User: The target is the ribosomal protein L7Ae/L30e/S12e/Gadd45 domain-containing protein from Candidatus Fimimonas.

Target sequence: MKSKIESYIGFAIKKGSVVFGCDSIERYKKKIFVLLETQSLSPNSRKVMEKCSVKFDCKLFEIEDFDFLKNKNCKALAICDKSLADAIVKVKEAEDKNGEHIN

Starting nanobody, numbered sequentially along the chain: QVQLVESGGGSVQAGGSLRLSCAASGSFDQLAIVGWFRQAPGKEREGVAALKLKSLSPYYADSVKGRFTVSLDNAKNTVYLQMNSLKPEDTALYYCAASLRYTNRVLEEDYYIYWGQGTQVTVSA

This is the structural model for those sequences.
Amino acid sequence: MKSKIESYIGFAIKKGSVVFGCDSIERYKKKIFVLLETQSLSPNSRKVMEKCSVKFDCKLFEIEDFDFLKNKNCKALAICDKSLADAIVKVKEAEDKNGEHIN
Amino acid sequence: QVQLVESGGGSVQAGGSLRLSCAASGSFDQLAIVGWFRQAPGKEREGVAALKLKSLSPYYADSVKGRFTVSLDNAKNTVYLQMNSLKPEDTALYYCAASLRYTNRVLEEDYYIYWGQGTQVTVSA
């Protein structure tokens, strides 16, 4: 069963509204609306994502290592579509409030 | 940039209570989690409690559950650690820390980027 987060990421990919990987995110010149990283991201790359969160003034969420991300060897991504980013944020914040968490 | 300043440490007898405060200044709105860590002499620093700032969801280490309570005063940008039923083993230097990262691993020290200087808590038998 696919999570809501996984579905919204999939829609963003189909729209071409995702930047993959810390290096590409760091170089991105347009707006980023939310940053996502997996639990397997290295400590050095986590520091890069923290800097990007400040630079782009956007929220940074840890997400599950979904199979499609593992297959792409992707541990960090940025969502460049505001509506899909807002949907992701809403789901993640509701999970915190209701005690539903992605490990 | 965020600066964290702890206060409220001191000495109490076993069974007593203390309230620690962590005042945050700067870009408070960027913070996702505030956590409390402690380091006893000769031991590694350990996570004690954390509060997710958006949901106000608290988390506690097993050793302090039921005795410690974490809370937020939004108007003062201040997080509190209420410590009740204190034991000698709670004696430690207590640190406030903050993370930008929304994570469920809230007691993982490596996720915290901003740190206070610490406040000493001493519990005598």
């Amino acid at each position: 069963m696919k999570s809501k987060i996984e579905s919204y990421i999939g829609f963003a990919i189909k729209k071409g509204s995702v930047v993959f990987g810390c290096d590409s995110i760091e170089r991105y010149k347009k707006k980023i609306f939310v940053l996502l990283e997996t639990q397997s991201l290295s400590p050095n790359s986590r520091k890069v994502m923290e800097k990007c969160s400040v630079k782009f003034d956007c929220k940074l969420f840890e997400i599950e290592d979904f199979d499609f991300l593992k297959n792409k060897n992707c541990k960090a991504l940025a969502i460049c579509d505001k509506s899909l980013a807002d949907a992701i944020v809403k789901v993640k914040e509701a999970e915190d409030k209701n005690g539903e968490h992605i490990n | 940039q965020v600066q964290l300043v702890e206060s409220g440490g001191g000495s109490v007898q076993a069974g007593g209570s203390l309230r620690l405060s962590c005042a945050a200044s700067g870009s408070f709105d960027q913070l996702a989690i505030v956590g409390w860590f402690r380091q006893a002499p000769g031991k590694e620093r350990e996570g004690v409690a954390a509060l997710k700032l958006k949901s106000l969801s608290p988390y506690y280490a097993d050793s302090v559950k039921g005795r410690f309570t974490v809370s937020l005063d939004n108007a003062k940008n201040t997080v509190y650690l209420q410590m009740n039923s204190l034991k000698p083993e709670d004696t430690a230097l207590y640190y406030c820390a903050a993370s930008l990262r929304y994570t469920n691993r809230v007691l993982e020290e490596d996720y915290y980027i901003y740190w206070g200087q610490g406040t000493q808590v001493t519990v005598s038998a």

Advisor: Every structure and binding change here comes from a model's prediction for that variant, not from measurement.

User: What does Y102E do to the nanobody?

Advisor: Tyr102, in CDR3, rests against the target's Lys59 and Phe61, and forms backbone hydrogen bonds with target Leu60 and Glu62. The mutant is disfavored by the calculation. Glutamate keeps the backbone bonds and the Phe61 contact, but loses Lys59 and sits near the target's Asp96. Less packing and charge repulsion probably both count. The starting design remains the incumbent, the best so far.

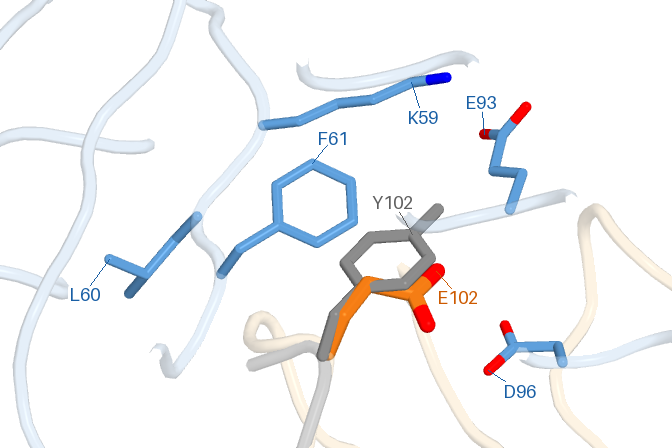
Y102E near target Lys59, Phe61 and Asp96, with the old side chain gray, the new one orange and target residues blue. The close-ups each come from a single predicted structure, whose polar contacts are dashed; the description keeps to bonds found in a majority of the models.

User: What about D110Y?

Advisor: Asp110, in CDR3, only grazes the target's Arg46. The substitution is predicted to be neutral and is not kept. Tyrosine lies against Arg46 and hydrogen-bonds to it, but the binder's Tyr111 stops packing there, so one contact may simply replace another.

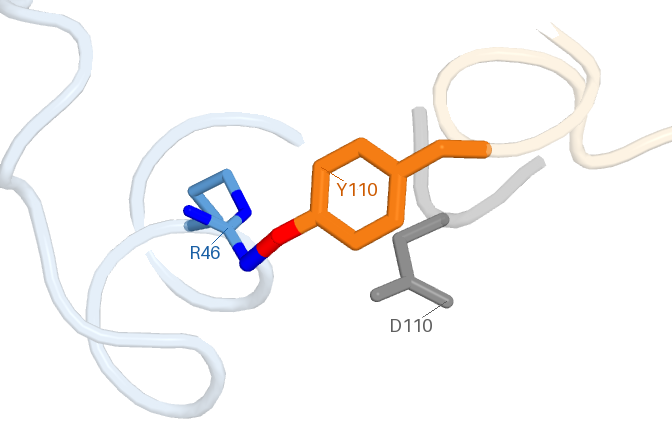
D110Y beside target Arg46.

User: How does Y59F/Y102T fare?

Advisor: The binder's Tyr59, in CDR2, brushes target His101, while Tyr102 leans on target Lys59 and Phe61. The pair comes out behind in the prediction and is dropped. Phe59 settles against target His101 and Ile102; Thr102 keeps the backbone bonds and Phe61 but gives up Lys59. That loss echoes Y102E and may be responsible, though neither substitution is tested alone.

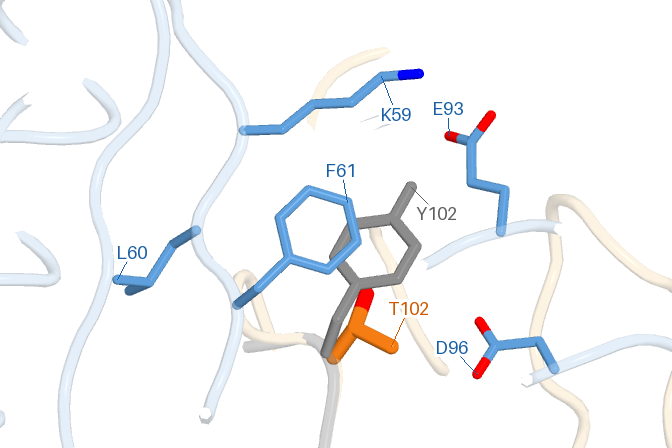
Y102T with target Lys59, Leu60 and Phe61.

User: And T103N, next along CDR3?

Advisor: Thr103 touches the target's Glu62 and hydrogen-bonds to it. The mutant is about as likely to bind as the incumbent, by the model, so threonine stays. Asparagine still touches Glu62 without the hydrogen bond, and the binder's Tyr111 lets go of Glu62 too. Those bonds appear dispensable here.

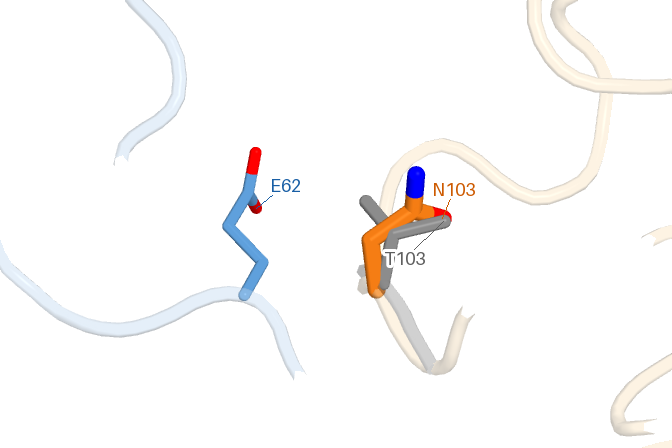
T103N beside target Glu62.

User: What happens with Y102A?

Advisor: This removes the ring that lies against target Lys59 and Phe61. The mutant is a far poorer predicted binder and is discarded. The model finds no reliable placement for it, so there are no new contacts to describe. Alanine could in principle make the same backbone bonds, which suggests that side-chain packing helps hold the loop against the target's strand.

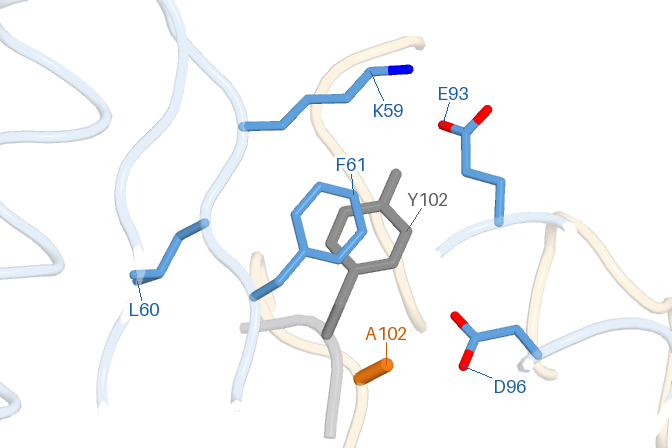
Y102A with target Lys59, Leu60 and Phe61.

User: What is the effect of R105N?

Advisor: Arg105, in CDR3, forms a salt bridge with target Glu62 and lies against target Gln39, hydrogen-bonding to its backbone. The substitution is predicted to be deleterious, so arginine stays. Asparagine hardly reaches either partner, and presumably lacks both the length and the positive charge this site favors.

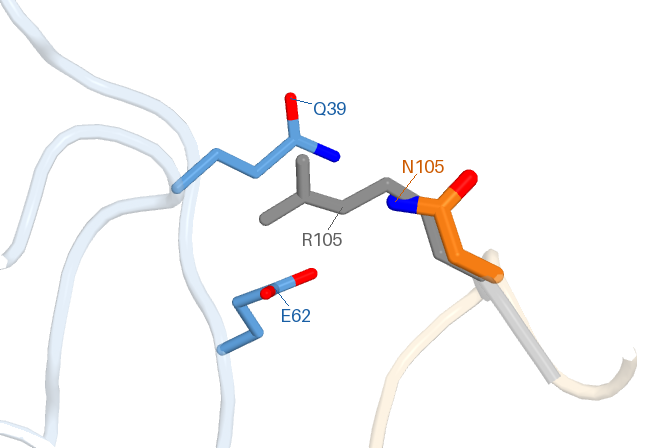
R105N with target Gln39 and Glu62.

User: How about I113F?

Advisor: Ile113, late in CDR3, packs against Glu50 on a target helix. The mutant comes out ahead in the prediction and becomes the incumbent. Phenylalanine spreads across target Lys47, Glu50 and Lys51, whose long side chains offer nonpolar surface beneath their charged tips. The binder's Ser99 and the backbone of its Leu100 also gain hydrogen bonds to Glu50, and its Tyr102 now touches target Asp96. The ring likely seats the whole loop better.

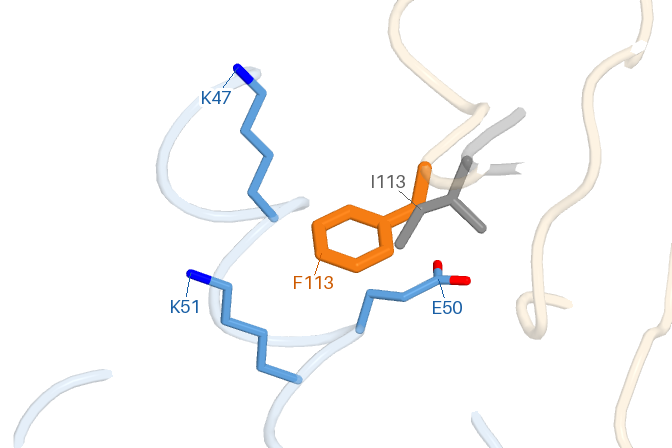
I113F with target Lys47, Glu50 and Lys51.

User: What does F113L do at the same position?

Advisor: Phe113 covers target Lys47, Glu50 and Lys51. The calculation strongly disfavors the mutant, and phenylalanine is retained. Leucine scarcely touches Glu50, and the hydrogen bonds from binder Ser99 and Leu100 disappear. With both isoleucine and leucine trailing, being hydrophobic seems insufficient; the reach and flat face of the ring probably matter.

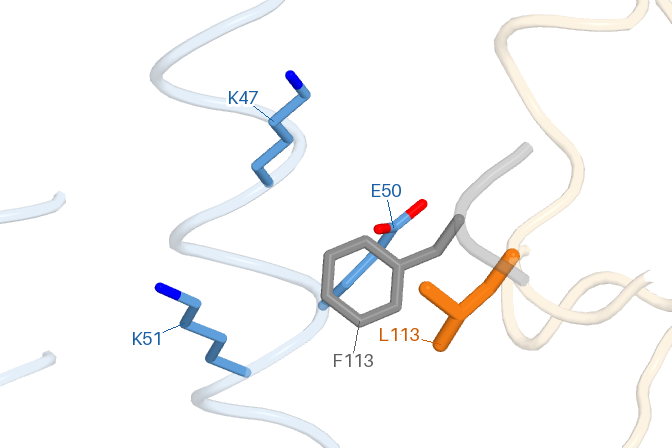
F113L with target Lys47, Glu50 and Lys51.

User: And the pair N104S/D110R?

Advisor: In the incumbent, CDR3's Asn104 touches target Glu100 and hydrogen-bonds to its backbone, while Asp110 rests on target Pro43. The mutant is much less likely to bind, by the model, and is set aside. Ser104 merely skims target Glu62, and Arg110 presses against the similarly charged target Arg46. The Ser99 and Leu100 bonds to target Glu50 vanish as well. Either the lost Glu100 contact or the repulsion could be unsettling the loop.

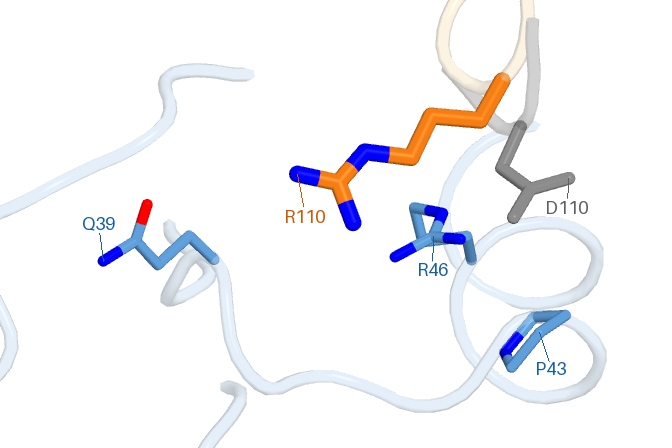
D110R with target Gln39, Pro43 and Arg46.

User: What comes of S55G/L100F?

Advisor: Ser55, in CDR2, touches target Lys97. Leu100, in CDR3, lies against target Glu50 and bonds to it through the backbone. The pair falls far behind in the prediction and is not adopted. Gly55 nearly loses Lys97, whereas Phe100 keeps Glu50 and adds target Val54; Tyr102 slips off target Asp96. Glycine might loosen CDR2, or the ring might shift CDR3, but the contacts do not readily explain so large a drop.

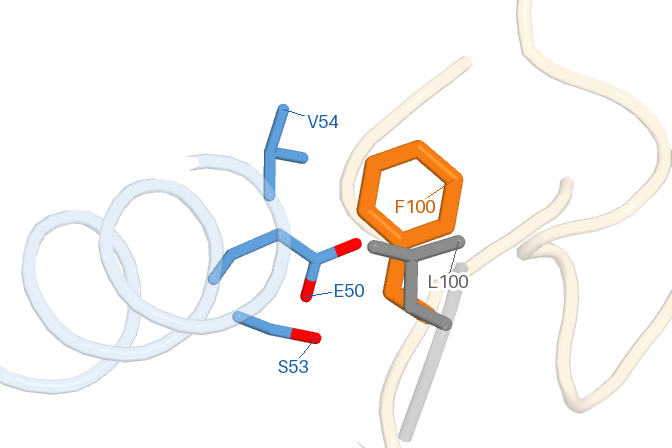
L100F with target Glu50, Ser53 and Val54.

User: What about Y102S/D110Y?

Advisor: Tyr102 contacts target Lys59, Phe61 and Asp96 alongside its backbone pairing, and Asp110 touches target Pro43. The combination is predicted to be highly deleterious, leaving the incumbent in place. No dependable bound structure emerges. Serine is the likelier cause, since alanine at 102 behaves similarly and D110Y alone is neutral, although both comparisons come from the starting design.

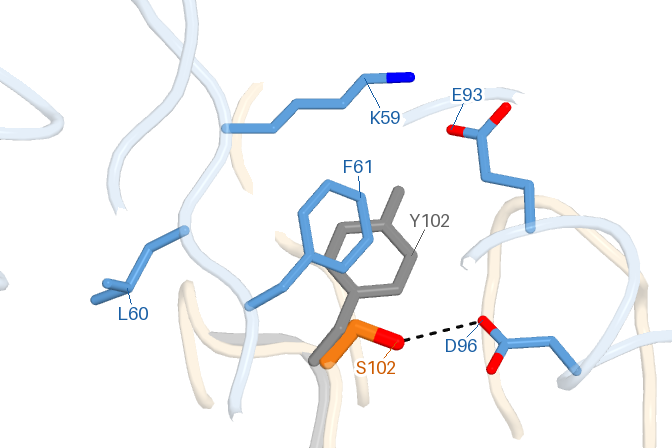
Y102S with target Lys59, Phe61 and Asp96.

User: How does S99N compare?

Advisor: The binder's Ser99 hydrogen-bonds to target Glu50. The mutant is a much poorer predicted binder, so serine stays. Asparagine makes only faint contact with Glu50, and Tyr102 loses target Asp96. Although an amide can donate hydrogen bonds, this spot probably suits the size and geometry of a small hydroxyl group.

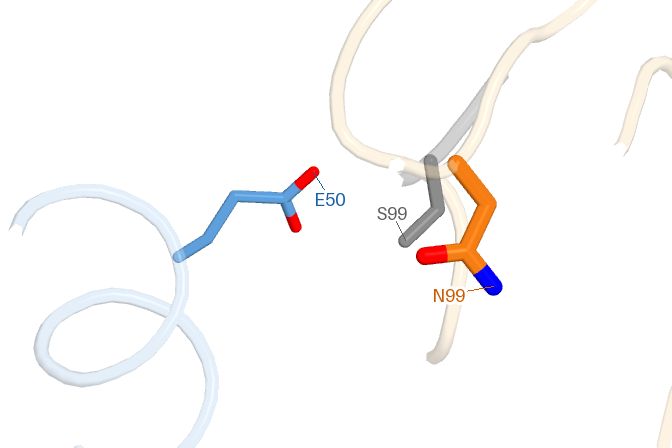
S99N beside target Glu50.

User: What does Q30R/Y59H do?

Advisor: Gln30, in CDR1, hydrogen-bonds to target Asp57, and the binder's Tyr59 now rests on target Glu100. The calculation favors the mutant, and both substitutions join Phe113 in the incumbent. Arg30 forms a salt bridge with Asp57 and hydrogen-bonds to the target's Ser53 side chain and the backbone of Ser53 and Cys58. His59 has no lasting target contact. Arginine plausibly supplies the gain, as its charge suits both an acid and the exposed carbonyls at a helix end, but the two changes are not separated.

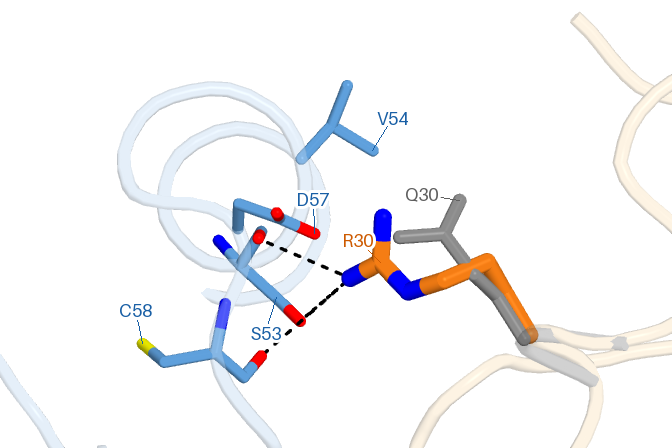
Q30R with target Ser53, Asp57 and Cys58.

User: And Y111R?

Advisor: Tyr111, in CDR3, packs against target Arg46 and Glu62 and hydrogen-bonds to both. The substitution is predicted to be beneficial and is carried forward. Arg111 makes a salt bridge with Glu62 and a hydrogen bond to the target's Gln39 backbone, while binder Arg105 gains a bond to Gln39. The new arginine still lies against Arg46, but these attractions apparently outweigh the repulsion.

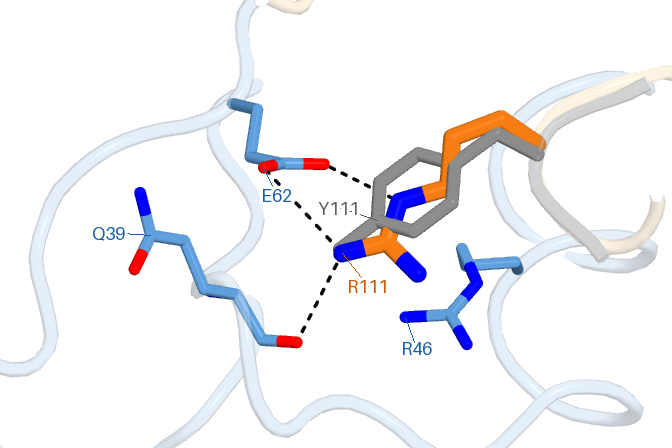
Y111R with target Gln39, Arg46 and Glu62.

User: What happens with R30A/D110R?

Advisor: Arg30 bonds to target Ser53, Asp57 and Cys58. Asp110, still on target Pro43, now has a salt bridge and a backbone hydrogen bond with target Arg46. The mutant is less likely to bind, by the model, and is not kept. Ala30 holds no steady contact, and Arg110 retains only Pro43. Each substitution removes a salt bridge, so either or both may account for the decline.

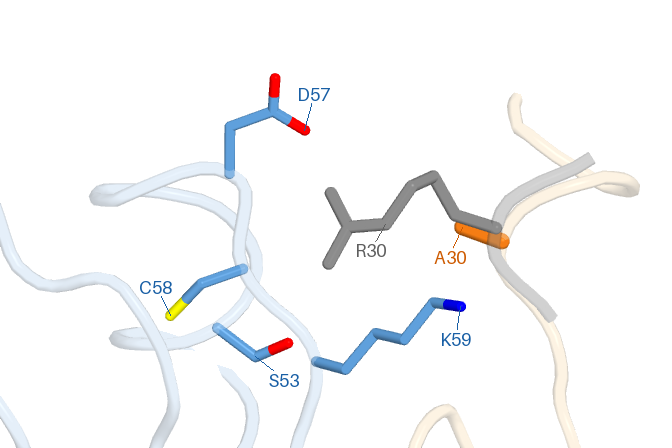
R30A with target Ser53, Asp57 and Cys58.

User: What is the result of L100V?

Advisor: The binder's Leu100 touches target Glu50 and hydrogen-bonds to it through the backbone. The prediction puts the mutant level with the incumbent, which stands. Valine preserves both interactions, though binder Arg30 trades some hydrogen bonds for packing on target Asp57. A smaller aliphatic side chain seems sufficient, perhaps because the bond comes from the main chain.

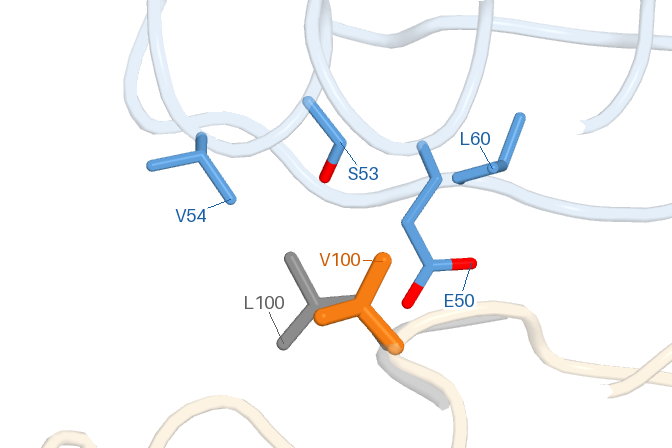
L100V with target Glu50, Ser53, Val54 and Leu60.

User: Which design is best overall, and what does this target want from a binder?

Advisor: The best carries Q30R/Y59H/Y111R/I113F. It is a far better predicted binder than the start, with a confidently modelled interface.

Final sequence: QVQLVESGGGSVQAGGSLRLSCAASGSFDRLAIVGWFRQAPGKEREGVAALKLKSLSPHYADSVKGRFTVSLDNAKNTVYLQMNSLKPEDTALYYCAASLRYTNRVLEEDRYFYWGQGTQVTVSA

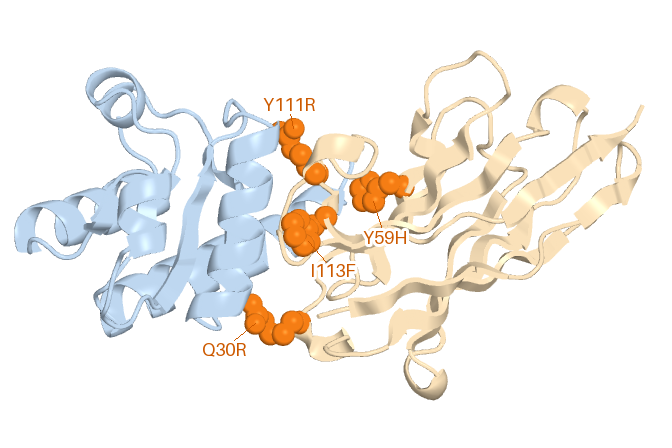
The final complex, with the target pale blue, the binder pale orange and side chains that differ from the start as orange spheres.

The predictions favor an interface carried mainly by CDR3, with aromatic rings at two positions. Tyr102 covers the target's Lys59 and Phe61 while its backbone pairs with the strand at Leu60 and Glu62. Phe113 spans the target helix at Lys47, Glu50 and Lys51, and a small serine at binder position 99 bonds to Glu50.

Around these, the predictions favor long, positive side chains facing the target's acids: Arg105 and Arg111 at Glu62, and probably Arg30 at Asp57. The binder's Arg101 also pairs with target Glu37 and Glu50, and its Lys52 with target Asp96 and Glu100, though neither is varied. Asn103 and Val100 are tolerated in the binder.

By the model, the things to avoid are small or acidic residues at 102, smaller aliphatic ones at 113, and asparagine at 99 or 105. Positive charge is not favored everywhere: both double mutants with arginine at 110 come out behind, so aspartate looks the safer partner there for the target's Arg46.